Q: A phenylalanine sits on a strand of the target, a bacterial plasmid stabilization protein, in the middle of the site for a 92-residue minibinder. How does the binder meet it?

The target sequence is: MDKIEKVLKRLSERERDVIKQVLTKLVTGDTKDLHIRKLKGREDIFRVRKGNIRIIYRVEKDSVFVLKIDRRREDTYKF

The starting binder is: MILIIDVKNYSPEEVKELISFAVDLLKKVPNLIVIFYDPKSGTMQIFEAGGNKTFKSLEDFIKYAKEKKFDPELVEEIKKQIEETKKEIKEQ

Modelled complex:
Amino acid sequence: MDKIEKVLKRLSERERDVIKQVLTKLVTGDTKDLHIRKLKGREDIFRVRKGNIRIIYRVEKDSVFVLKIDRRREDTYKF
Amino acid sequence: MILIIDVKNYSPEEVKELISFAVDLLKKVPNLIVIFYDPKSGTMQIFEAGGNKTFKSLEDFIKYAKEKKFDPELVEEIKKQIEETKKEIKEQ
Repeated sequence: MDKIEKVLKRLSERERDVIKQVLTKLVTGDTKDLHIRKLKGREDIFRVRKGNIRIIYRVEKDSVFVLKIDRRREDTYKF
Repeated sequence: MILIIDVKNYSPEEVKELISFAVDLLKKVPNLIVIFYDPKSGTMQIFEAGGNKTFKSLEDFIKYAKEKKFDPELVEEIKKQIEETKKEIKEQ
């Protein structure tokens, strides 16, 4: 029962919730509250950040293509 | 609305977690179609409100979509996104 959840321990419960929140907002278009930046050199590729989670995605009229879901792991002694 | 997730960098266990997210999203967003695409194999797993289906290739998905009379504009958008991803992988 708990073996599958332990294999997925790379994501915390909070990180899982963040990913769900962000993906839901991306597919519903409710993105005003998200920290989104365009990647330089590509007009159709964006990076969204929330907590330690970063999602790189491409957007078209009726689709969102998630290229990568990342988690930041570096030390944060800097601000 | 279509959500496509590139899963080439995730283990089977991580993909299973992403499937859990897709199920939850489908409850919240009516008419969403969620696609997990693995560009290494060409495999597509498609989730919608009525269930899910796996295809070994984009071509097999296109046949299915025509039979089920998916909106042609949506099918073309899925095709465009997947073909763009293939080009990016080949160049790197």

A: The binder's first strand pairs with the target strand carrying that residue, Phe65. Binder helix 3 lies over target Phe65, Arg58 and Glu60, while helix 1 follows a target helix from Arg16 to Thr24. All structures and effects here are computed predictions, untested by experiment.

Q: With the starting binder as the working design, what does Gln81Glu do?

A: It is predicted to bind far worse. Binder Gln81, in helix 3, hydrogen-bonds to target Arg58 and Ser63 and rests against Glu60 and Phe65. The variant has no reliable pose, but glutamate plausibly suffers from losing the amide's hydrogen-bond donor and bringing a negative charge beside target Glu60.

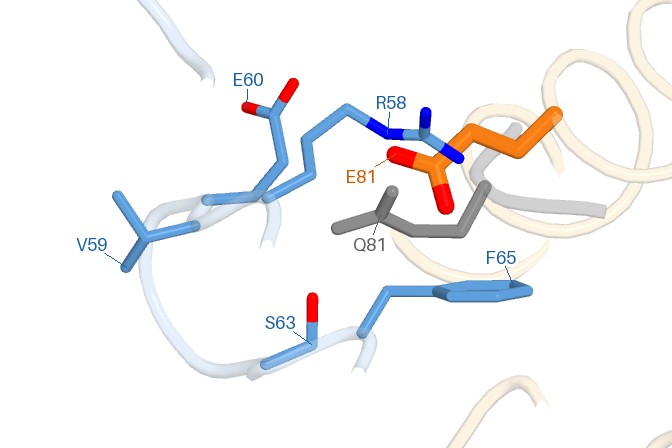
Gln81Glu overlaid on the earlier pose, with the old side chain gray, the new one orange, and target residues including Arg58, Glu60 and Ser63 blue. These views use one predicted model apiece and draw its polar contacts as dashes; the discussion ignores those that don't recur across predictions.

Q: What about Glu14Met/Leu25Gln/Glu77Asp/Ile82Phe?

A: Predicted binding is weaker. In helix 3, the shorter Asp77 gains a salt bridge to target Arg58 but gives up hydrogen bonds along Lys61 to Ser63. In helix 1, Gln25 hydrogen-bonds to target Thr24 but leaves Leu23, and Met14 moves from target Leu8 to Leu11 and Ile19. No single mutation can be blamed.

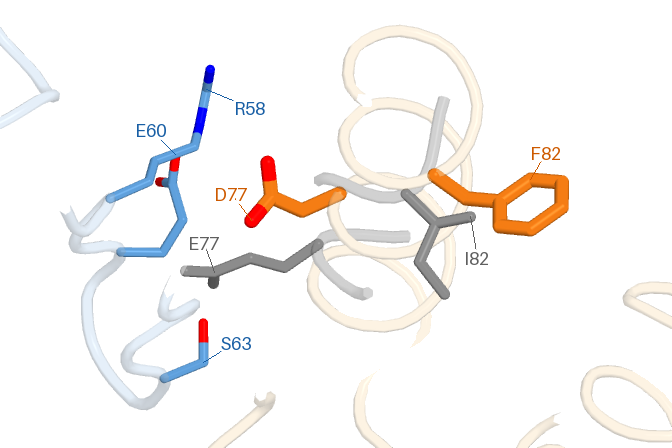
Glu77Asp and Ile82Phe with target Arg58, Glu60 and Ser63, the old binder overlaid on the new pose.

Q: How does Ile5Phe/Glu17Arg/Leu32Ile/Ile82Val fare?

A: It is predicted to impair binding greatly. Binder Glu17 in helix 1 forms a salt bridge with target Arg16, whereas arginine puts like charges together. Binder position 32 also loses target Val27. Phe5 on the binder's first strand reaches target Leu23, apparently without compensating.

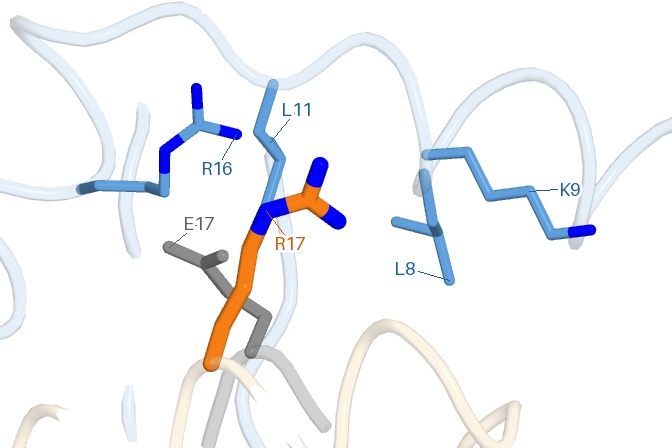
Glu17Arg with target Leu8, Lys9, Leu11 and Arg16.

Q: And Thr85Met alone?

A: The predicted effect is strongly negative. Binder Thr85, in helix 3, hydrogen-bonds to target Arg58 and touches Phe65. Methionine lacks the hydroxyl and may be too long for the space, though the variant cannot be placed well enough to tell.

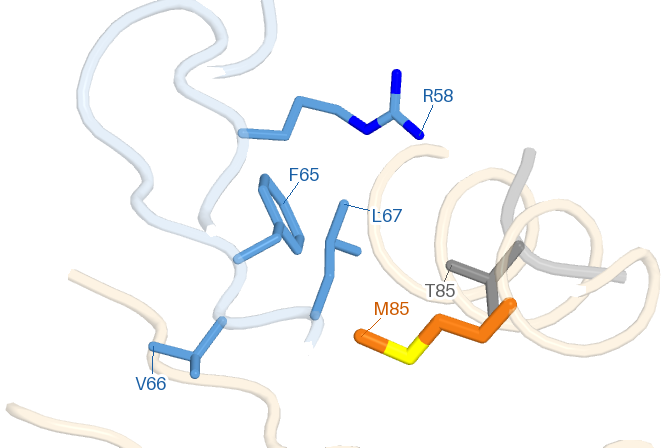
Thr85Met with target Arg58, Phe65 and Leu67.

Q: What comes of Ile4Thr/Asp6Asn/Glu13Lys/Gln81Glu?

A: Predicted binding is much weaker, with no dependable pose. Binder Ile4 and Asp6 belong to the paired strand and both touch target Phe65, while binder Glu13 has no stable partner. Gln81Glu is very damaging alone, so this says little about the other mutations.

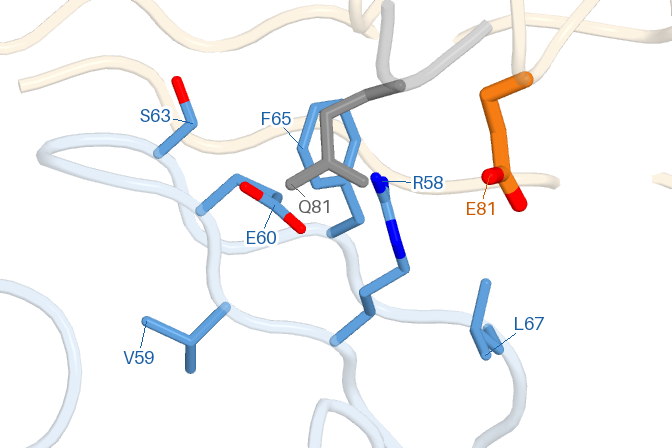
Gln81Glu with target Arg58, Glu60, Ser63 and Phe65.

Q: What does Leu3Trp/Leu18Val/Leu25Gln/Gln81His do?

A: It is predicted to diminish binding sharply. In the working design, Leu3 contacts target Val27 and Val64, and Leu25 contacts target Leu23 and Thr24. The variant alters both patches along with the polar contact at target Arg58, and its uncertain placement leaves the cause open.

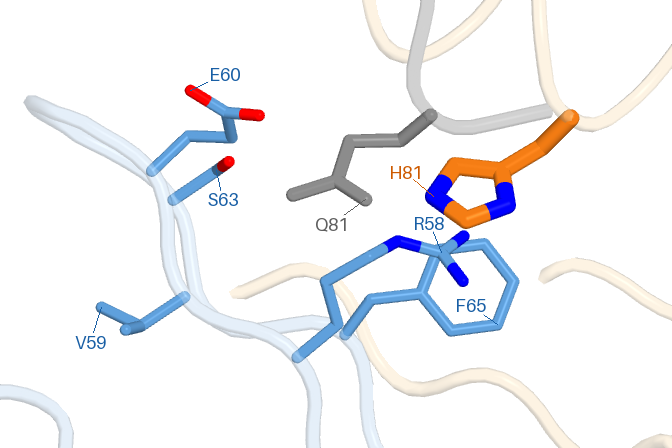
Gln81His overlaid on the earlier pose, with target Arg58, Glu60 and Phe65.

Q: And Leu3Ala/Glu14Lys/Tyr37Gly/Gln81Arg?

A: This variant is predicted to bind far worse, and no clear complex emerges. Alanine may leave a gap against target Val27 and Val64, and arginine may repel target Arg58. Binder Tyr37 only grazes target Phe65, but glycine there could destabilize the binder's second strand.

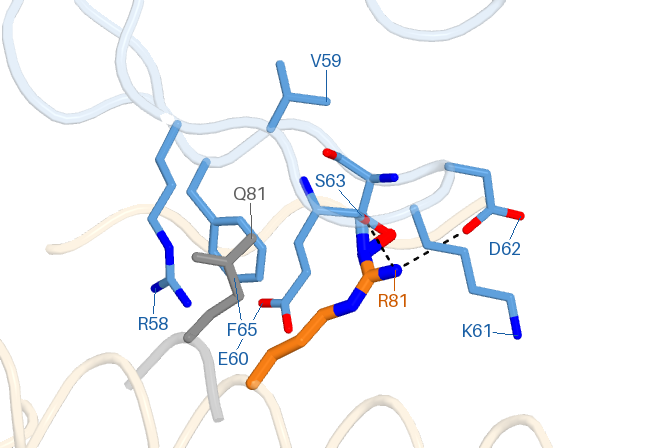
Gln81Arg with target Arg58, Glu60, Ser63 and Phe65.

Q: What happens with Tyr10Glu?

A: Predicted binding is much weaker. Binder Tyr10, in the loop after the first strand, hydrogen-bonds to the backbone of target Ile69. With no trustworthy pose for the variant, one can only infer that a charged side chain substitutes poorly for a ring beside this nonpolar residue.

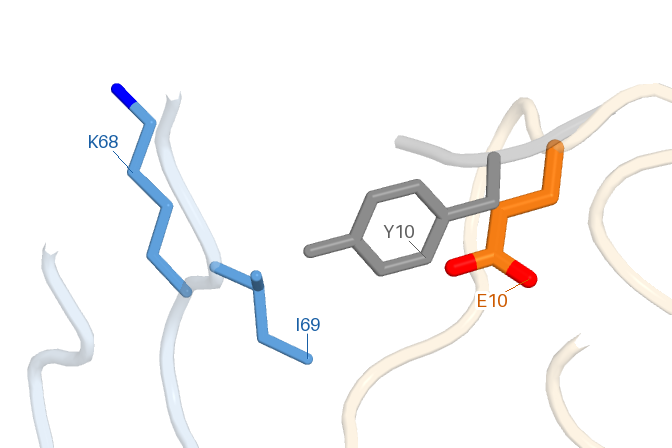
Tyr10Glu overlaid on the earlier pose, with target Lys68 and Ile69.

Q: How about Lys28Glu/Ile46Val/Glu77Ala/Thr85Phe?

A: The predicted effect is large and negative. Binder Ala77 loses the hydrogen bonds along target Lys61 to Ser63, and binder Phe85 loses the one to target Arg58; they touch target Phe65 and Leu67, respectively. The binder shifts, and its Ile2 no longer pairs with target Asp62. Nonpolar contact seems a poor replacement for these polar anchors, though no mutation is isolated.

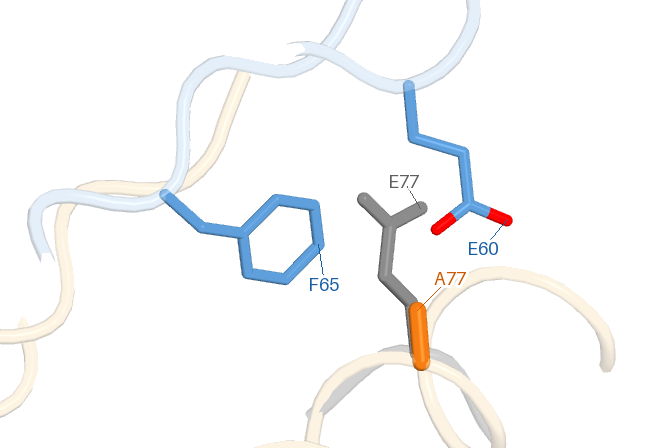
Glu77Ala with target Glu60 and Phe65, the old binder overlaid on the new pose.

Q: What does Glu17Arg do by itself?

A: It is predicted to bind worse. The arginine hydrogen-bonds to the backbone of target Lys9, but the salt bridge to Arg16 becomes a likely repulsion, and binder Phe21 slips off target Arg16 and Ile19. The loss is smaller than in the earlier combination, suggesting that the accompanying mutations add harm there.

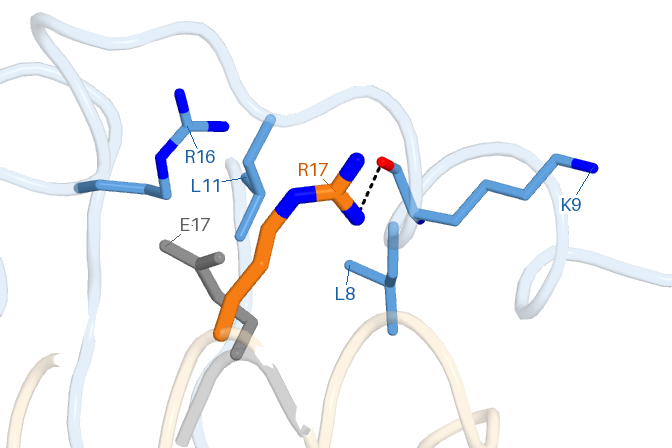
Glu17Arg with target Lys9, Leu11 and Arg16.

Q: And Leu3Phe/Leu74Ile/Glu77Asp/Gln81Ser?

A: It is predicted to impair binding severely, leaving the pose unresolved. Shortening binder residues 77 and 81 may put target Ser63 out of reach, while phenylalanine may crowd target Val27 and Val64. Their contributions cannot be separated.

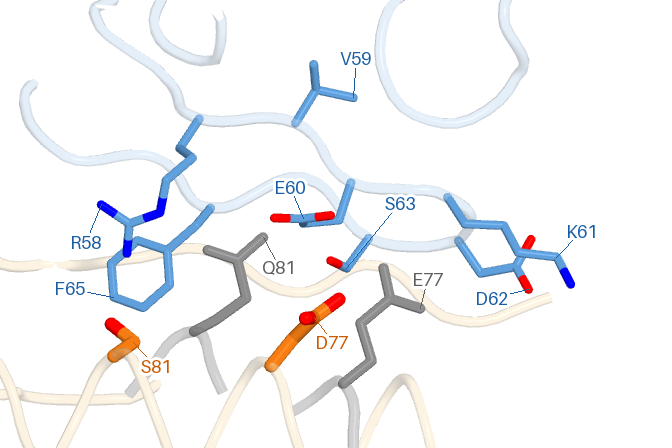
Gln81Ser and Glu77Asp overlaid on the earlier pose, with target Arg58, Glu60, Asp62 and Ser63.

Q: What about Leu3Trp alone?

A: Predicted binding is far weaker. Binder Leu3 sits against target Val27 and Val64, where helix meets strand, and the tryptophan variant finds no convincing pose. A need for medium size would fit this and the alanine and phenylalanine variants, although those carry other mutations.

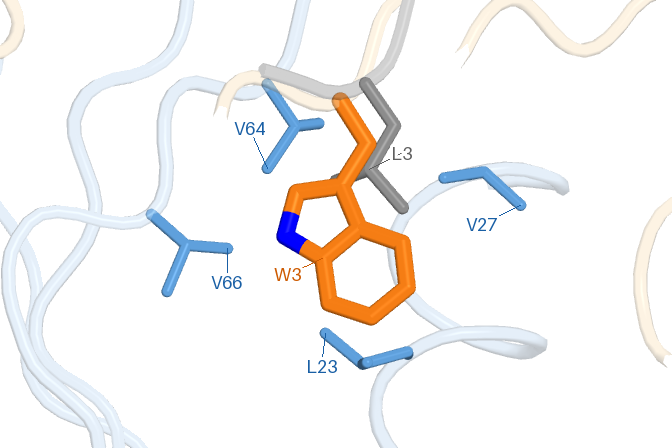
Leu3Trp overlaid on the earlier pose, with target Leu23, Val27, Val64 and Val66.

Q: What happens with Phe21Ile?

A: It is predicted to improve binding, and it becomes the working design. In helix 1, isoleucine touches the same target residues as phenylalanine: Arg16, Ile19 and Lys20. The gains lie elsewhere, as binder Glu14 hydrogen-bonds to the backbone of target Leu8, and binder Leu25 and Val29 reach target Lys20 and Thr28, respectively. The smaller side chain may let the helix settle closer.

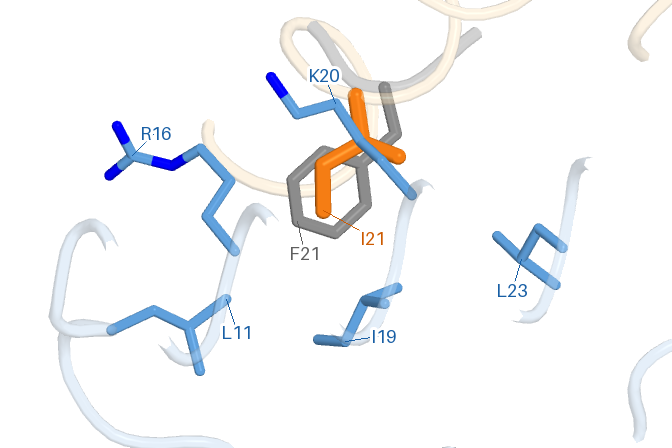
Phe21Ile with target Arg16, Ile19, Lys20 and Leu23.

Q: On that background, what does Tyr10Phe/Glu17Asp/Leu74Glu/Ile78Ala do?

A: It is predicted to boost binding, and all four mutations join the working design. Binder Asp17 keeps the salt bridge to target Arg16, adds another to Arg10 and hydrogen-bonds to the Leu11 backbone. Binder Phe10 trades its hydrogen bond for packing against target Ile69, and nearby binder Ser11 and Glu13 engage target Lys9 and Arg10. In helix 3, Glu74 touches target Asp62 despite their like charges, while Ala78 hardly reaches the target. The credit belongs to the set.

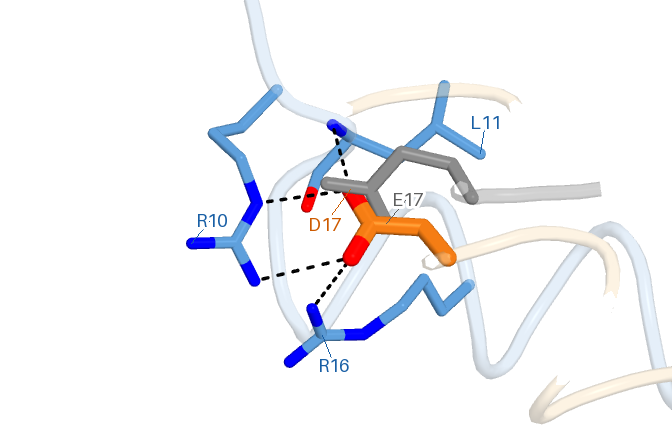
Glu17Asp with target Arg10, Leu11 and Arg16.

Q: How does Gln81Glu fare in this working design?

A: It is again predicted to bind far worse. Binder Glu81 forms a salt bridge with target Arg58 but sits near the negative Glu60, and both binder residues 77 and 81 lose hydrogen bonds to target Ser63. A neutral amide seems to suit this spot between opposite charges.

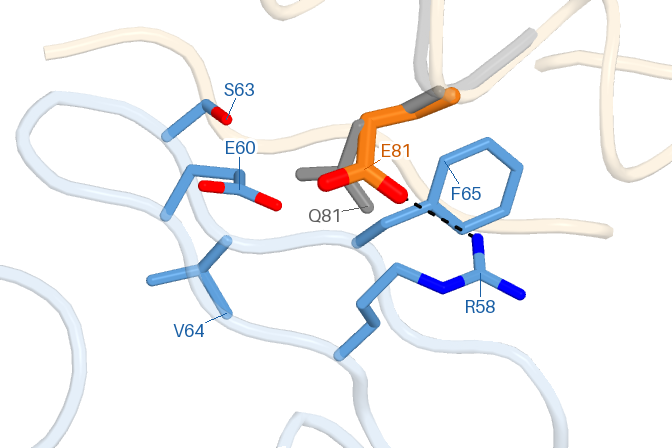
Gln81Glu with target Arg58, Glu60, Ser63 and Phe65.

Q: And Lys28Glu?

A: Predicted binding is essentially unchanged, so the working design keeps Lys28. This helix 1 lysine lies near target Lys20, and glutamate turns the like-charge pair into a salt bridge. The contacts do not explain why no gain follows, though exposed salt bridges often contribute little.

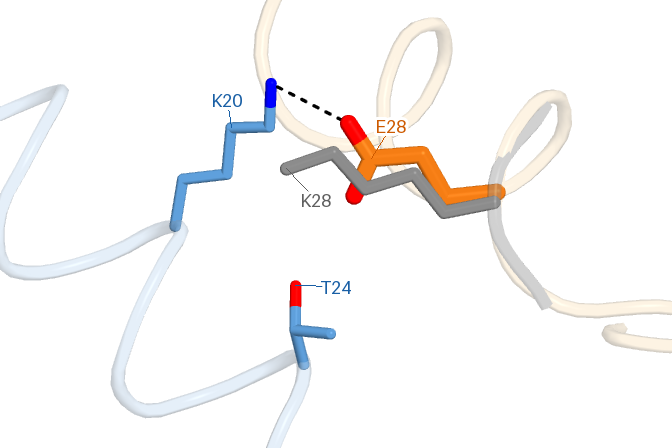
Lys28Glu with target Lys20 and Thr24.

Q: What comes of Asp24Ser/Leu25Thr/Glu74Phe/Glu77Trp?

A: The predicted effect is strongly negative. Helix 1 loses its salt bridge to target Lys20 and its packing against Leu23. Both new rings in helix 3 settle on target Phe65, and the hydrogen bonds of binder Glu77 disappear. The pose shifts, pulling binder Ile5 and Asp6 off target Val66, so the damage may be spread across the interface.

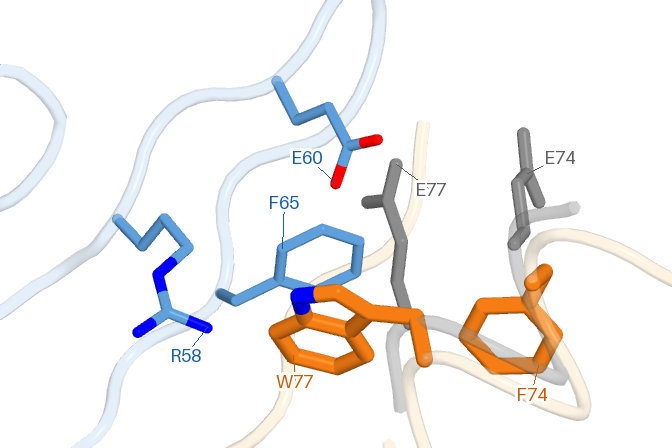
Glu77Trp and Glu74Phe with target Arg58, Glu60 and Phe65, the old binder overlaid on the new pose.

Q: What about Leu3His/Ile4Tyr/Asp6Phe/Asp17His?

A: It is predicted to diminish binding greatly, with no credible pose. Rings on the binder's first strand may disturb its pairing with target Val64 and Val66, and His17 removes the negative charge facing target Arg10 and Arg16. Either or both could be responsible.

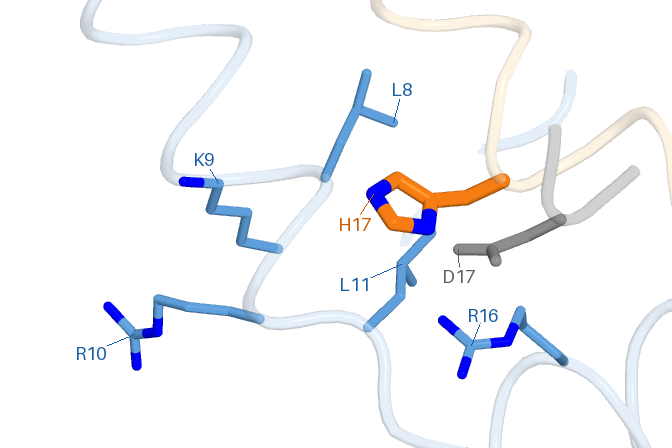
Asp17His with target Arg10, Leu11 and Arg16.

Q: Which design comes out best overall?

A: The one carrying Tyr10Phe/Glu17Asp/Phe21Ile/Leu74Glu/Ile78Ala, which is predicted to bind far better than the start and has a confidently modelled interface.

Its sequence is: MILIIDVKNFSPEEVKDLISIAVDLLKKVPNLIVIFYDPKSGTMQIFEAGGNKTFKSLEDFIKYAKEKKFDPEEVEEAKKQIEETKKEIKEQ

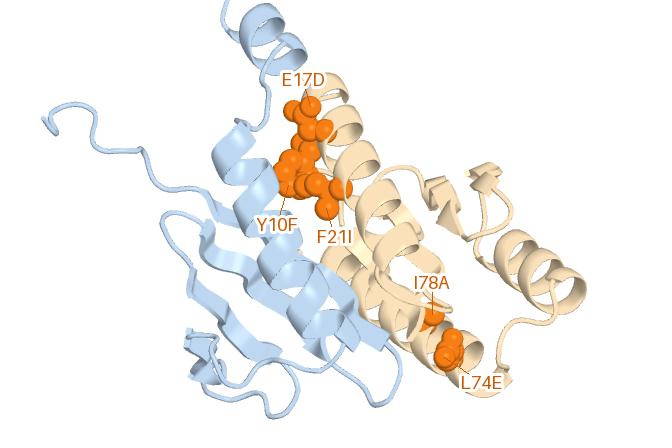
The whole final complex, with the target pale blue, the binder pale orange and side chains that differ from the start as orange spheres.

Q: What does this target want from a binder?

A: The predictions favor a strand whose backbone, at binder positions 2, 4 and 6, pairs with target Asp62, Val64 and Val66, with leucine at binder position 3 against target Val27 and Val64. In the following loop they favor an aromatic ring at position 10 beside target Ile69, and its hydroxyl appears dispensable.

Along helix 1 they favor an acid at position 17 facing target Arg16 and Arg10, and isoleucine over phenylalanine at 21. The best design also keeps Asp24 and Leu25 against the target helix, though neither is examined alone. In helix 3 they favor polar side chains around target Arg58, Ser63 and Phe65: neutral Gln81, small Thr85 and, judging only from combined mutations, Glu77.

They disfavor tryptophan at binder position 3, glutamate at 10 or 81, arginine at 17 and methionine at 85. A new salt bridge alone is no assurance of stronger predicted binding: it makes no clear difference at position 28, and at 81 it comes with lost hydrogen bonds and a large predicted cost.